# Mutations in a nanobody designed against a type II secretion system chaperone

Target sequence (chaperone protein): MTQIYDASPKELAAMAQRYLRDGILSRATYCYERLMYLGCLRRTGYLRLALVYTKQGKDNAAERVLNRYRAIYKY

Starting nanobody (VHH): QVQLQESGGGLVQPGGSLRLSCAASGDISNILLVGWYRQSPGKQRELVATIRLSGITDHVYSVKGRFTISRENAKNAWYLQMNSLKPEDTGVYYCHALSVDTGDSWGQGTQVTVSS

A model of the two together, with the target as the first chain:
């Protein structure tokens, strides 16, 4: 079993989706933020991170991530 | 896919009011935000107002105090209440939705004409 702290970008993406599906928001947040730091967060990942922040009531963080999304994918 | 249908446009005199509606169908889970955009002849489409899943709204300066974006409790419909309408508000109004799973979706637009 891959530990969250040792996970590759591919493993982090899969774990993030499972944590989000299971409602384990803090671990989902860690995985998505790690992917973003590594430059490996994709289009749907930004939107899912915004959703995770919204579910946590972290509206300012959600806004910042959505602004990044729009800057990258404004087309 | 998310399907969006606008309604409520029409011809109105300056100072009048209209309420635009946007009905969503299809894969409507996880809509993060809905917005209204408008396009006047010869101009680029511009943002008017947004409402987020959290309920937070934002309106561009030119419509603050006159327009109000809102959401129906069932979350399948959104509205733009437009009061104190001016000729410069004339244009085609488009509903926009951003969904986690399907990205950006646009309606076909509804015409709003403000003239005497």
């Amino acid at each position: 079993m891959t530990q969250i702290y040792d996970a590759s970008p591919k493993e982090l993406a899969a774990m993030a989706q499972r944590y989000l599906r299971d409602g384990i928001l803090s671990r989902a947040t860690y995985c998505y933020e790690r992917l973003m730091y590594l430059g490996c967060l994709r289009r749907t990942g930004y939107l899912r991170l915004a959703l995770v922040y919204t579910k946590q009531g972290k509206d300012n963080a959600a806004e910042r991530v959505l602004n990044r999304y729009r800057a990258i994918y404004k087309y | 896919q998310v399907q969006l249908q606008e309604s409520g446009g029409g011809l109105v005199q300056p100072g009048g009011s209209l309420r635009l509606s946007c009905a969503a169908s299809g894969d409507i889970s996880n809509i993060l935000l809905v917005g209204w955009y408008r396009q006047s002849p010869g101009k680029q489409r511009e943002l008017v107002a947004t409402i987020r899943l959290s309920g937070i709204t934002d309106h561009v300066y030119s419509v603050k105090g006159r327009f109000t974006i809102s959401r129906e409790n069932a979350k399948n419909a959104w509205y733009l209440q437009m009061n104190s309408l001016k000729p410069e508000d004339t244009g085609v109004y488009y509903c926009h939705a951003l969904s986690v799973d399907t990205g950006d979706s646009w309606g076909q637009g509804t015409q709003v004409t403000v003239s005497s």

Residues are numbered sequentially along each chain, without an antibody numbering scheme. All structures and binding outcomes described here come from computation, and none has been measured.

The site is a largely helical surface of the chaperone, with hydrophobic side chains bordered by charged ones. In the starting model, the nanobody's CDR1 places Leu32 against target Leu47 and Leu51. In CDR2, Leu53 meets target Thr54 and Ile56 meets target Asp59. In CDR3, Leu98 lies against target Leu47 and Tyr69, and Val100 against target Leu47, Arg48 and Leu51.

Every mutation is in the nanobody. Each mutant is made from, and compared with, the incumbent, the best design up to that point.

## L32S

L32S, in CDR1, is predicted to diminish binding sharply. Leu32 rests on target Leu47 and Leu51, whereas the serine mutant has no reliable placement on the target. A small, polar side chain probably leaves this hydrophobic surface poorly covered. The starting design remains the incumbent.

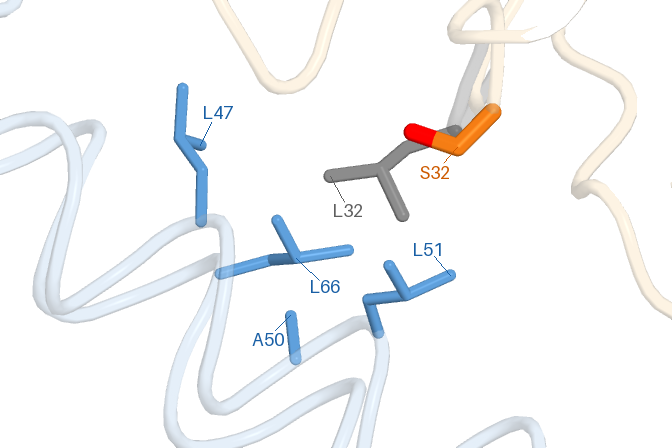
L32S superposed on the earlier pose near target Leu47, Ala50, Leu51 and Leu66, with the old side chain gray, the new one orange and target residues blue. In every panel, a dashed line is a polar contact in that particular model; some don't hold up in repeat predictions, and the text doesn't count them.

## D104S

The CDR3 mutation D104S is expected to help. Asp104 only grazes target Arg43 and Tyr69, while Ser104 lies against target Tyr75 and hydrogen-bonds to its backbone. Elsewhere in the nanobody, framework Tyr37 also reaches Tyr75, and Arg52 gains packing against target Leu66 and a hydrogen bond to target Asn67.

A small, neutral hydroxyl may suit this spot because it can donate a hydrogen bond and costs less to bury than a carboxylate. This mutant becomes the incumbent.

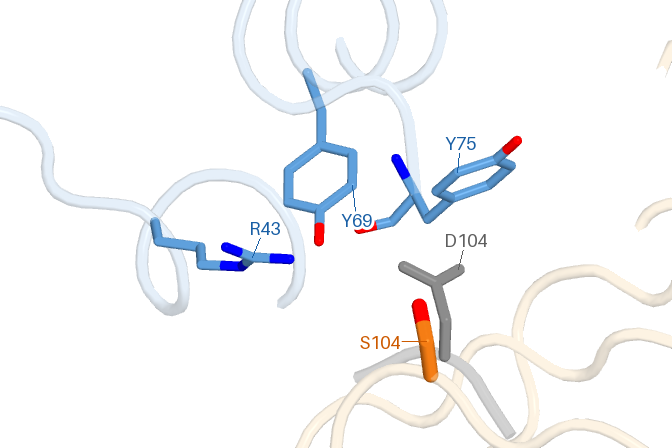
D104S with target Arg43, Tyr69 and Tyr75.

## L98F

A large loss of binding is predicted for L98F, in CDR3. Leu98 fits against target Leu47 and Tyr69, but with phenylalanine the complex cannot be modelled with confidence. Both residues are hydrophobic, so the difficulty may lie in the size and shape of the rigid ring. Leu98 is retained.

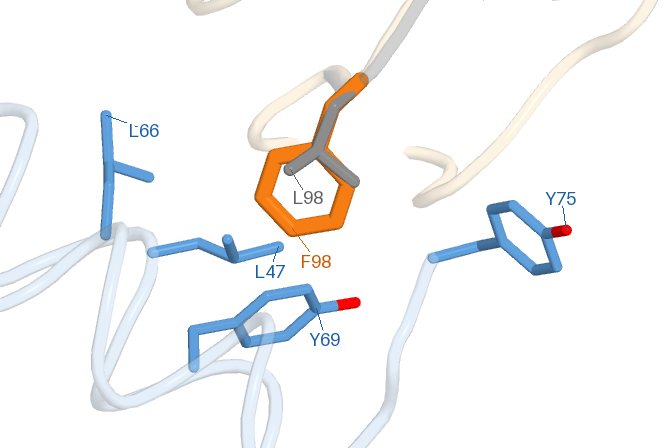
L98F overlaid on the earlier pose, with target Leu47, Leu66, Tyr69 and Tyr75.

## R52V

R52V, in CDR2, is expected to hurt badly. Arg52 contacts target Leu66 and hydrogen-bonds to target Asn67, although it sits near the like charge of target Arg70. The valine mutant yields no dependable pose. Arginine's reach and hydrogen bonding apparently outweigh any repulsion, and it stays.

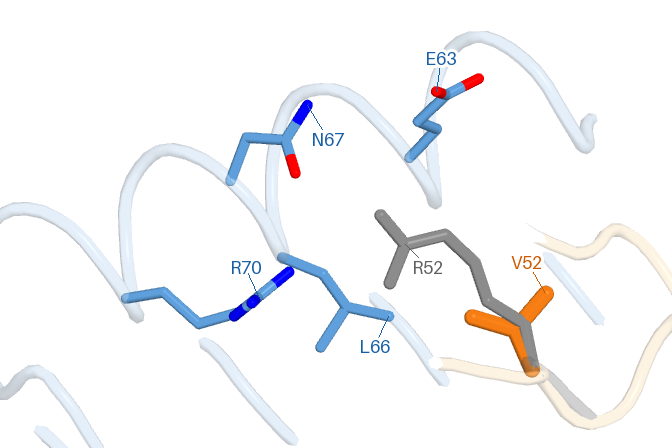
R52V superposed on the earlier pose beside target Glu63, Leu66, Asn67 and Arg70.

## I28T

Predicted binding is essentially unchanged by I28T, in CDR1. Neither isoleucine nor threonine makes a lasting contact with the target, which probably explains why the change in polarity matters little. Nanobody Arg52 picks up a hydrogen bond to the backbone of target Glu63, without an overall benefit. The incumbent stands.

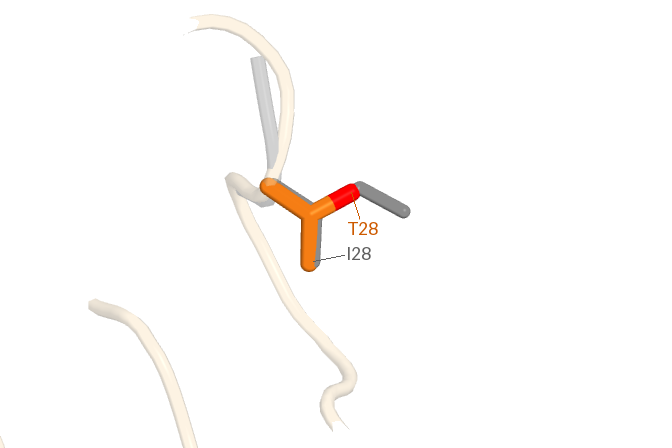
I28T, with no target residue close enough to be drawn.

## L33P

L33P, also in CDR1, is predicted to diminish binding greatly. Leu33 only brushes target Arg70, while Pro33 settles against target Leu66. Nanobody Arg52 leaves target Leu66, Asn67 and Arg70, and instead lies against target Asp59 and hydrogen-bonds to its backbone.

These exchanges do not clearly account for so large a loss. Proline restricts the backbone and lacks an amide hydrogen, so it may distort the base of the loop. The mutation is dropped.

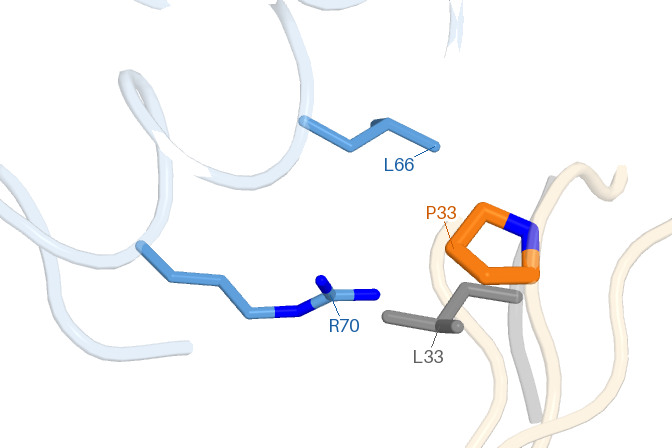
L33P with target Leu66 and Arg70.

## S99Y

The CDR3 mutation S99Y is expected to hurt severely. Ser99 has only a glancing contact with target Leu47, yet the tyrosine mutant has no trustworthy binding pose. The lost contact explains little. A bulky ring might disturb the loop that presents nanobody Leu98 and Val100. Serine is kept.

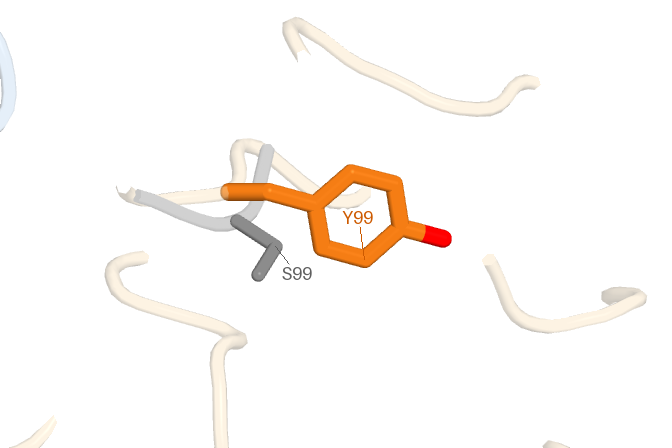
Close-up of S99Y, with no target residue near enough to be shown.

## G103Y

G103Y, further along CDR3, is predicted to boost binding. Gly103 has no persistent contact with the target. Tyr103 lies across target Arg43, Thr44 and Leu47 and forms a hydrogen bond to the Thr44 backbone.

Tyrosine plausibly suits this mixed surface because it combines a broad ring, able to cover leucine and the aliphatic part of arginine, with a polar tip. The new incumbent carries D104S and G103Y.

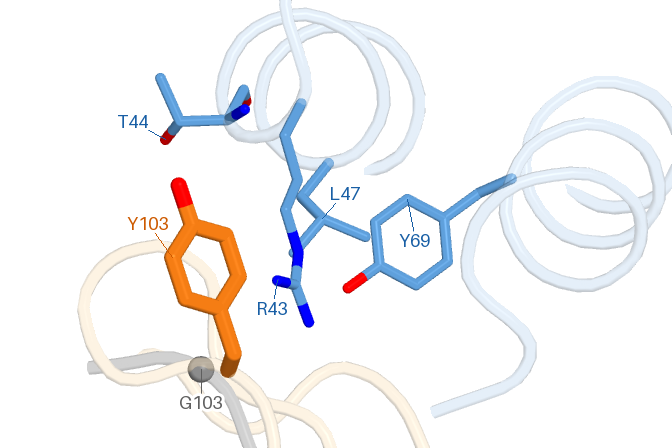
G103Y with target Arg43, Thr44, Leu47 and Tyr69.

## L33D

L33D, in CDR1, is expected to make little difference. In the current incumbent Leu33 leans on target Arg70, and Asp33 replaces this contact with a salt bridge. Meanwhile, nanobody Arg52 loses its hydrogen bond to target Asn67. The charge pair may simply offset the lost interactions and the cost of desolvation. Tolerance of aspartate also suggests that the problem with L33P is specific to proline. Leu33 stays.

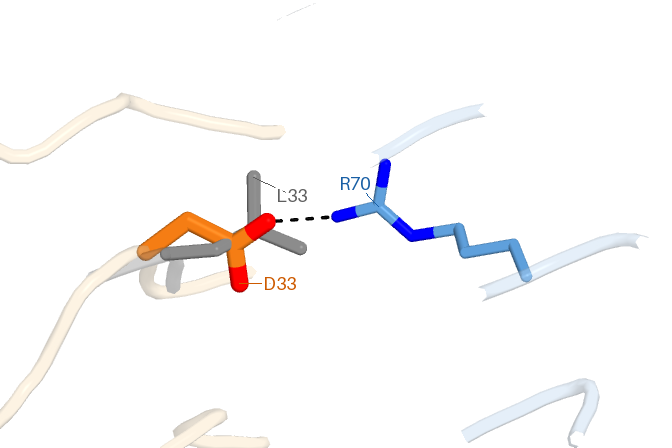
L33D beside target Arg70.

## Y103P

Binding is predicted to fall steeply with Y103P, in CDR3. The tyrosine's contacts with target Arg43, Thr44 and Leu47 disappear along with its hydrogen bond, and proline makes no stable contact in their place. A new contact between nanobody His96 and target Tyr75 does not compensate. Proline probably lacks the reach to cover this surface and may also reshape the loop. Tyr103 is retained.

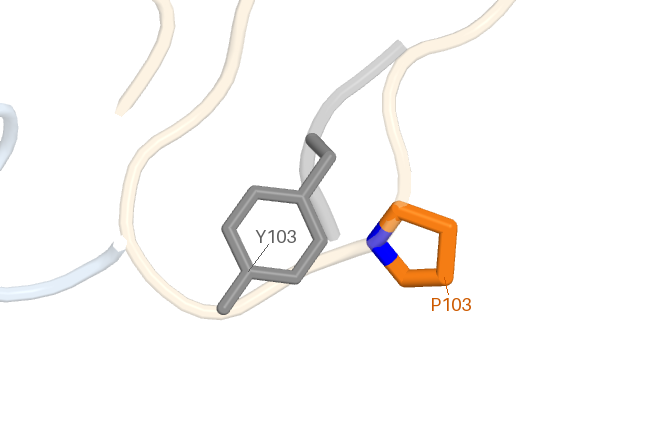
Y103P, with the earlier nanobody laid onto the new pose and no target residue close enough to be drawn.

## I56L

I56L, in CDR2, is expected neither to help nor to hurt appreciably. Ile56 makes marginal contact with target Asp59, while Leu56 rests against target Glu63. Either way, a hydrophobic side chain meets an acidic one, which may leave little to choose between the isomers. The incumbent is unchanged.

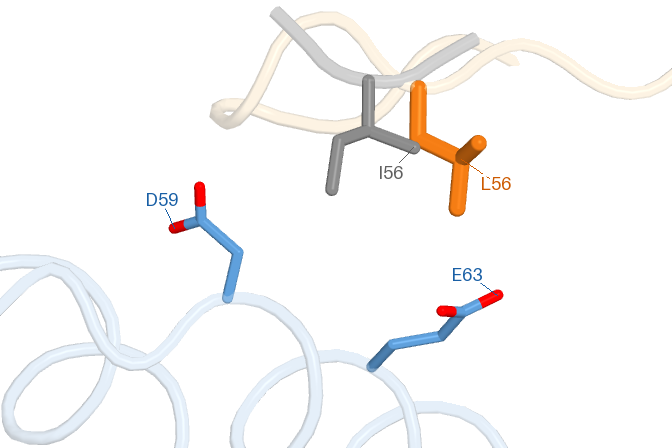
I56L with target Asp59 and Glu63.

## L98W

The CDR3 mutation L98W is predicted to diminish binding drastically. In place of leucine's fit against target Leu47 and Tyr69, tryptophan leaves the nanobody's position uncertain. Together with L98F, this suggests that the space is too confined for an aromatic ring. The mutant is discarded.

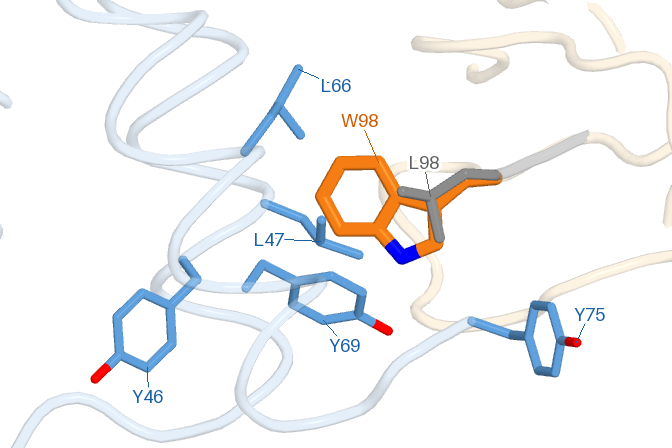
L98W overlaid on the earlier pose among target Tyr46, Leu47, Leu66, Tyr69 and Tyr75.

## L32P

With L32P, in CDR1, predicted binding stays about level. Leu32 covers target Leu47 and Leu51, whereas Pro32 contacts target Leu66. Unlike serine, proline offers a nonpolar ring, so the requirement here may be hydrophobic contact more than leucine itself. The comparison is imperfect because L32S was made before CDR3 acquired its additional contacts. Leu32 remains.

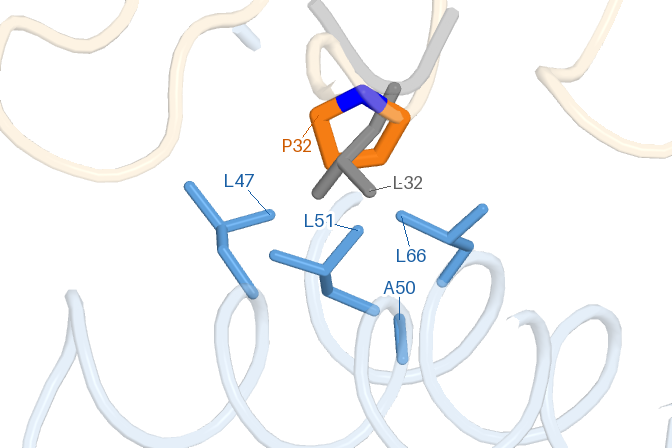
L32P with target Leu47, Ala50, Leu51 and Leu66.

## L98K

L98K, in CDR3, is expected to hurt substantially. Leucine's packing against target Leu47 and Tyr69 gives way to a complex with no well-defined pose. Lysine is flexible, but it would bring a charge into a largely nonpolar space. The substitutions at this position together suggest a need for both hydrophobicity and a compact shape. Leucine is kept.

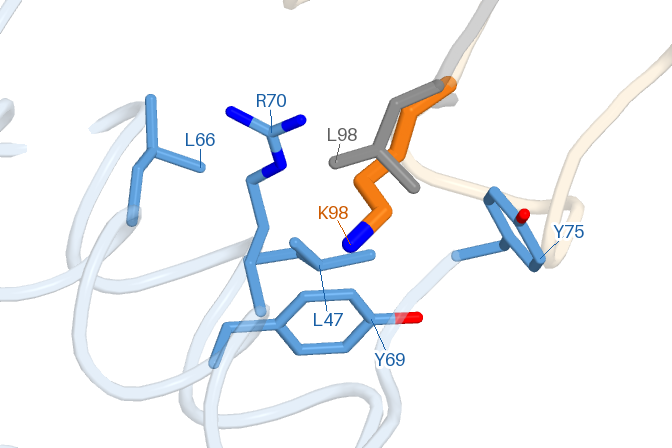
L98K superposed on the earlier pose, with target Leu47, Leu66, Tyr69, Arg70 and Tyr75.

## S54D

A marked drop in binding is predicted for S54D, in CDR2. Ser54 sits against target Asp59, and the aspartate mutant cannot be placed with any certainty. Repulsion between neighboring carboxylates is a likely cause. The mutation is not carried forward.

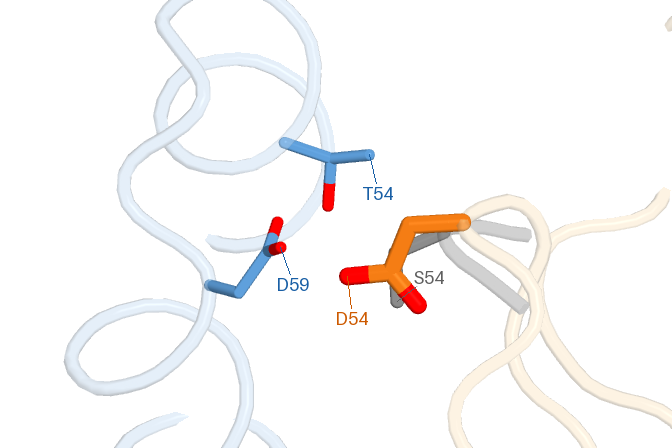
S54D overlaid on the earlier pose near target Thr54 and Asp59.

## D101E

D101E, in CDR3, leaves expected binding much as it is. Aspartate and glutamate both form a salt bridge with target Arg48, suggesting that the flexible arginine accommodates either length. Nanobody Leu33 loses contact with target Arg70, and nanobody Arg52 with target Glu63, at little apparent cost. Asp101 stays.

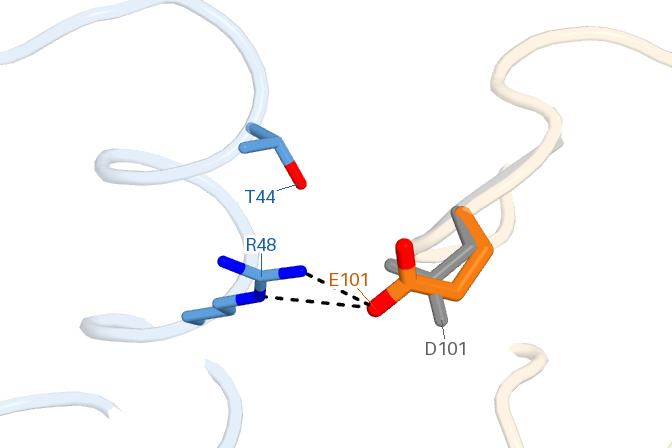
D101E with target Thr44 and Arg48.

## L53K

The CDR2 mutation L53K is predicted to diminish binding. Leu53 lies against target Thr54, which Lys53 scarcely reaches, and nanobody Val100 also loses its contact with target Arg48. Leucine's branched, nonpolar end probably fits the threonine better than a charged chain that favors solvent. The incumbent holds.

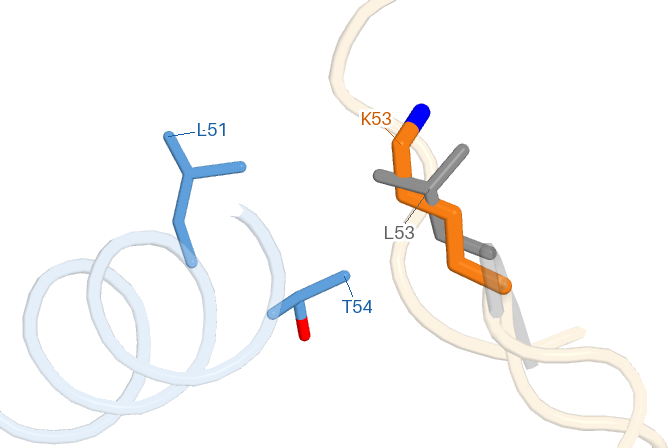
L53K with target Leu51 and Thr54.

## V100I

V100I, in CDR3, is expected to help. Both residues pack against target Leu47, Arg48 and Leu51 and hydrogen-bond through their own backbone to target Thr44. Elsewhere, nanobody Arg52 trades its contacts with target Leu66 and Asn67 for a hydrogen bond to the target Asp59 backbone, and nanobody Leu33 leaves target Arg70.

Since position 100 keeps the same partners, the contacts alone do not explain the gain. Isoleucine retains valine's β-branching, and its extra carbon may fill the hydrophobic surface more completely. This mutant becomes the incumbent.

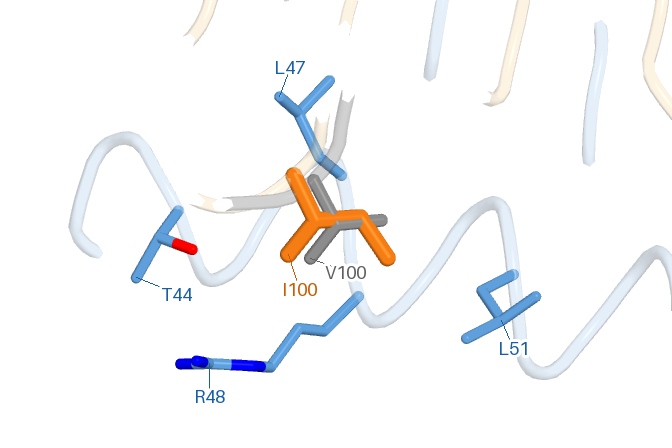
V100I with target Thr44, Leu47, Arg48 and Leu51.

## Final design

The best design overall carries V100I, G103Y and D104S, all in CDR3. Its interface is modelled with confidence, and it is predicted to bind far better than the starting nanobody.

Final sequence: QVQLQESGGGLVQPGGSLRLSCAASGDISNILLVGWYRQSPGKQRELVATIRLSGITDHVYSVKGRFTISRENAKNAWYLQMNSLKPEDTGVYYCHALSIDTYSSWGQGTQVTVSS

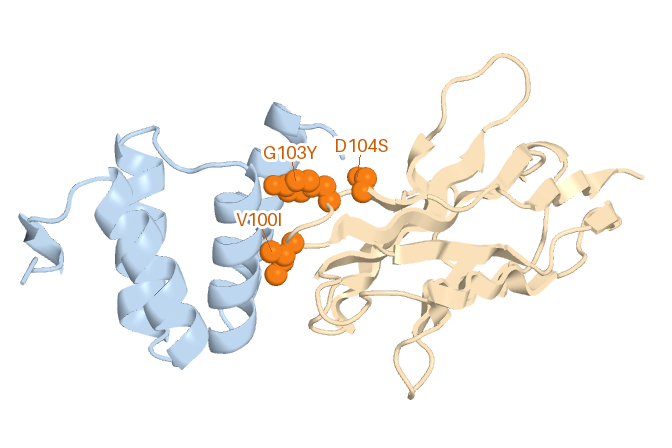
The final complex, with the target pale blue, the nanobody pale orange and side chains that differ from the start shown as orange spheres.

## What the target favors

The predictions favor hydrophobic coverage of target Leu47, Leu51 and Tyr69 by nanobody positions 32, 98 and 100. Leucine is preferred at 98 and isoleucine over valine at 100, while 32 accepts leucine or proline.

Around this core, they favor tyrosine at nanobody position 103, covering target Arg43, Thr44 and Leu47, and an acidic residue at 101 paired with target Arg48. Serine at 104 engages target Tyr75, as do the nanobody's framework residues Tyr37 and Trp106. In CDR2, the preference is for a long, polar arginine at 52, whose partners vary between models, leucine at 53 and a neutral serine at 54. Nanobody positions 28 and 56 tolerate the substitutions tried, and 33 accepts leucine or aspartate.

The nanobody changes that the predictions disfavor are aromatic rings or lysine at 98, tyrosine at 99, serine at 32, proline at 33 or 103, valine at 52, lysine at 53, and a negative charge at 54 beside target Asp59.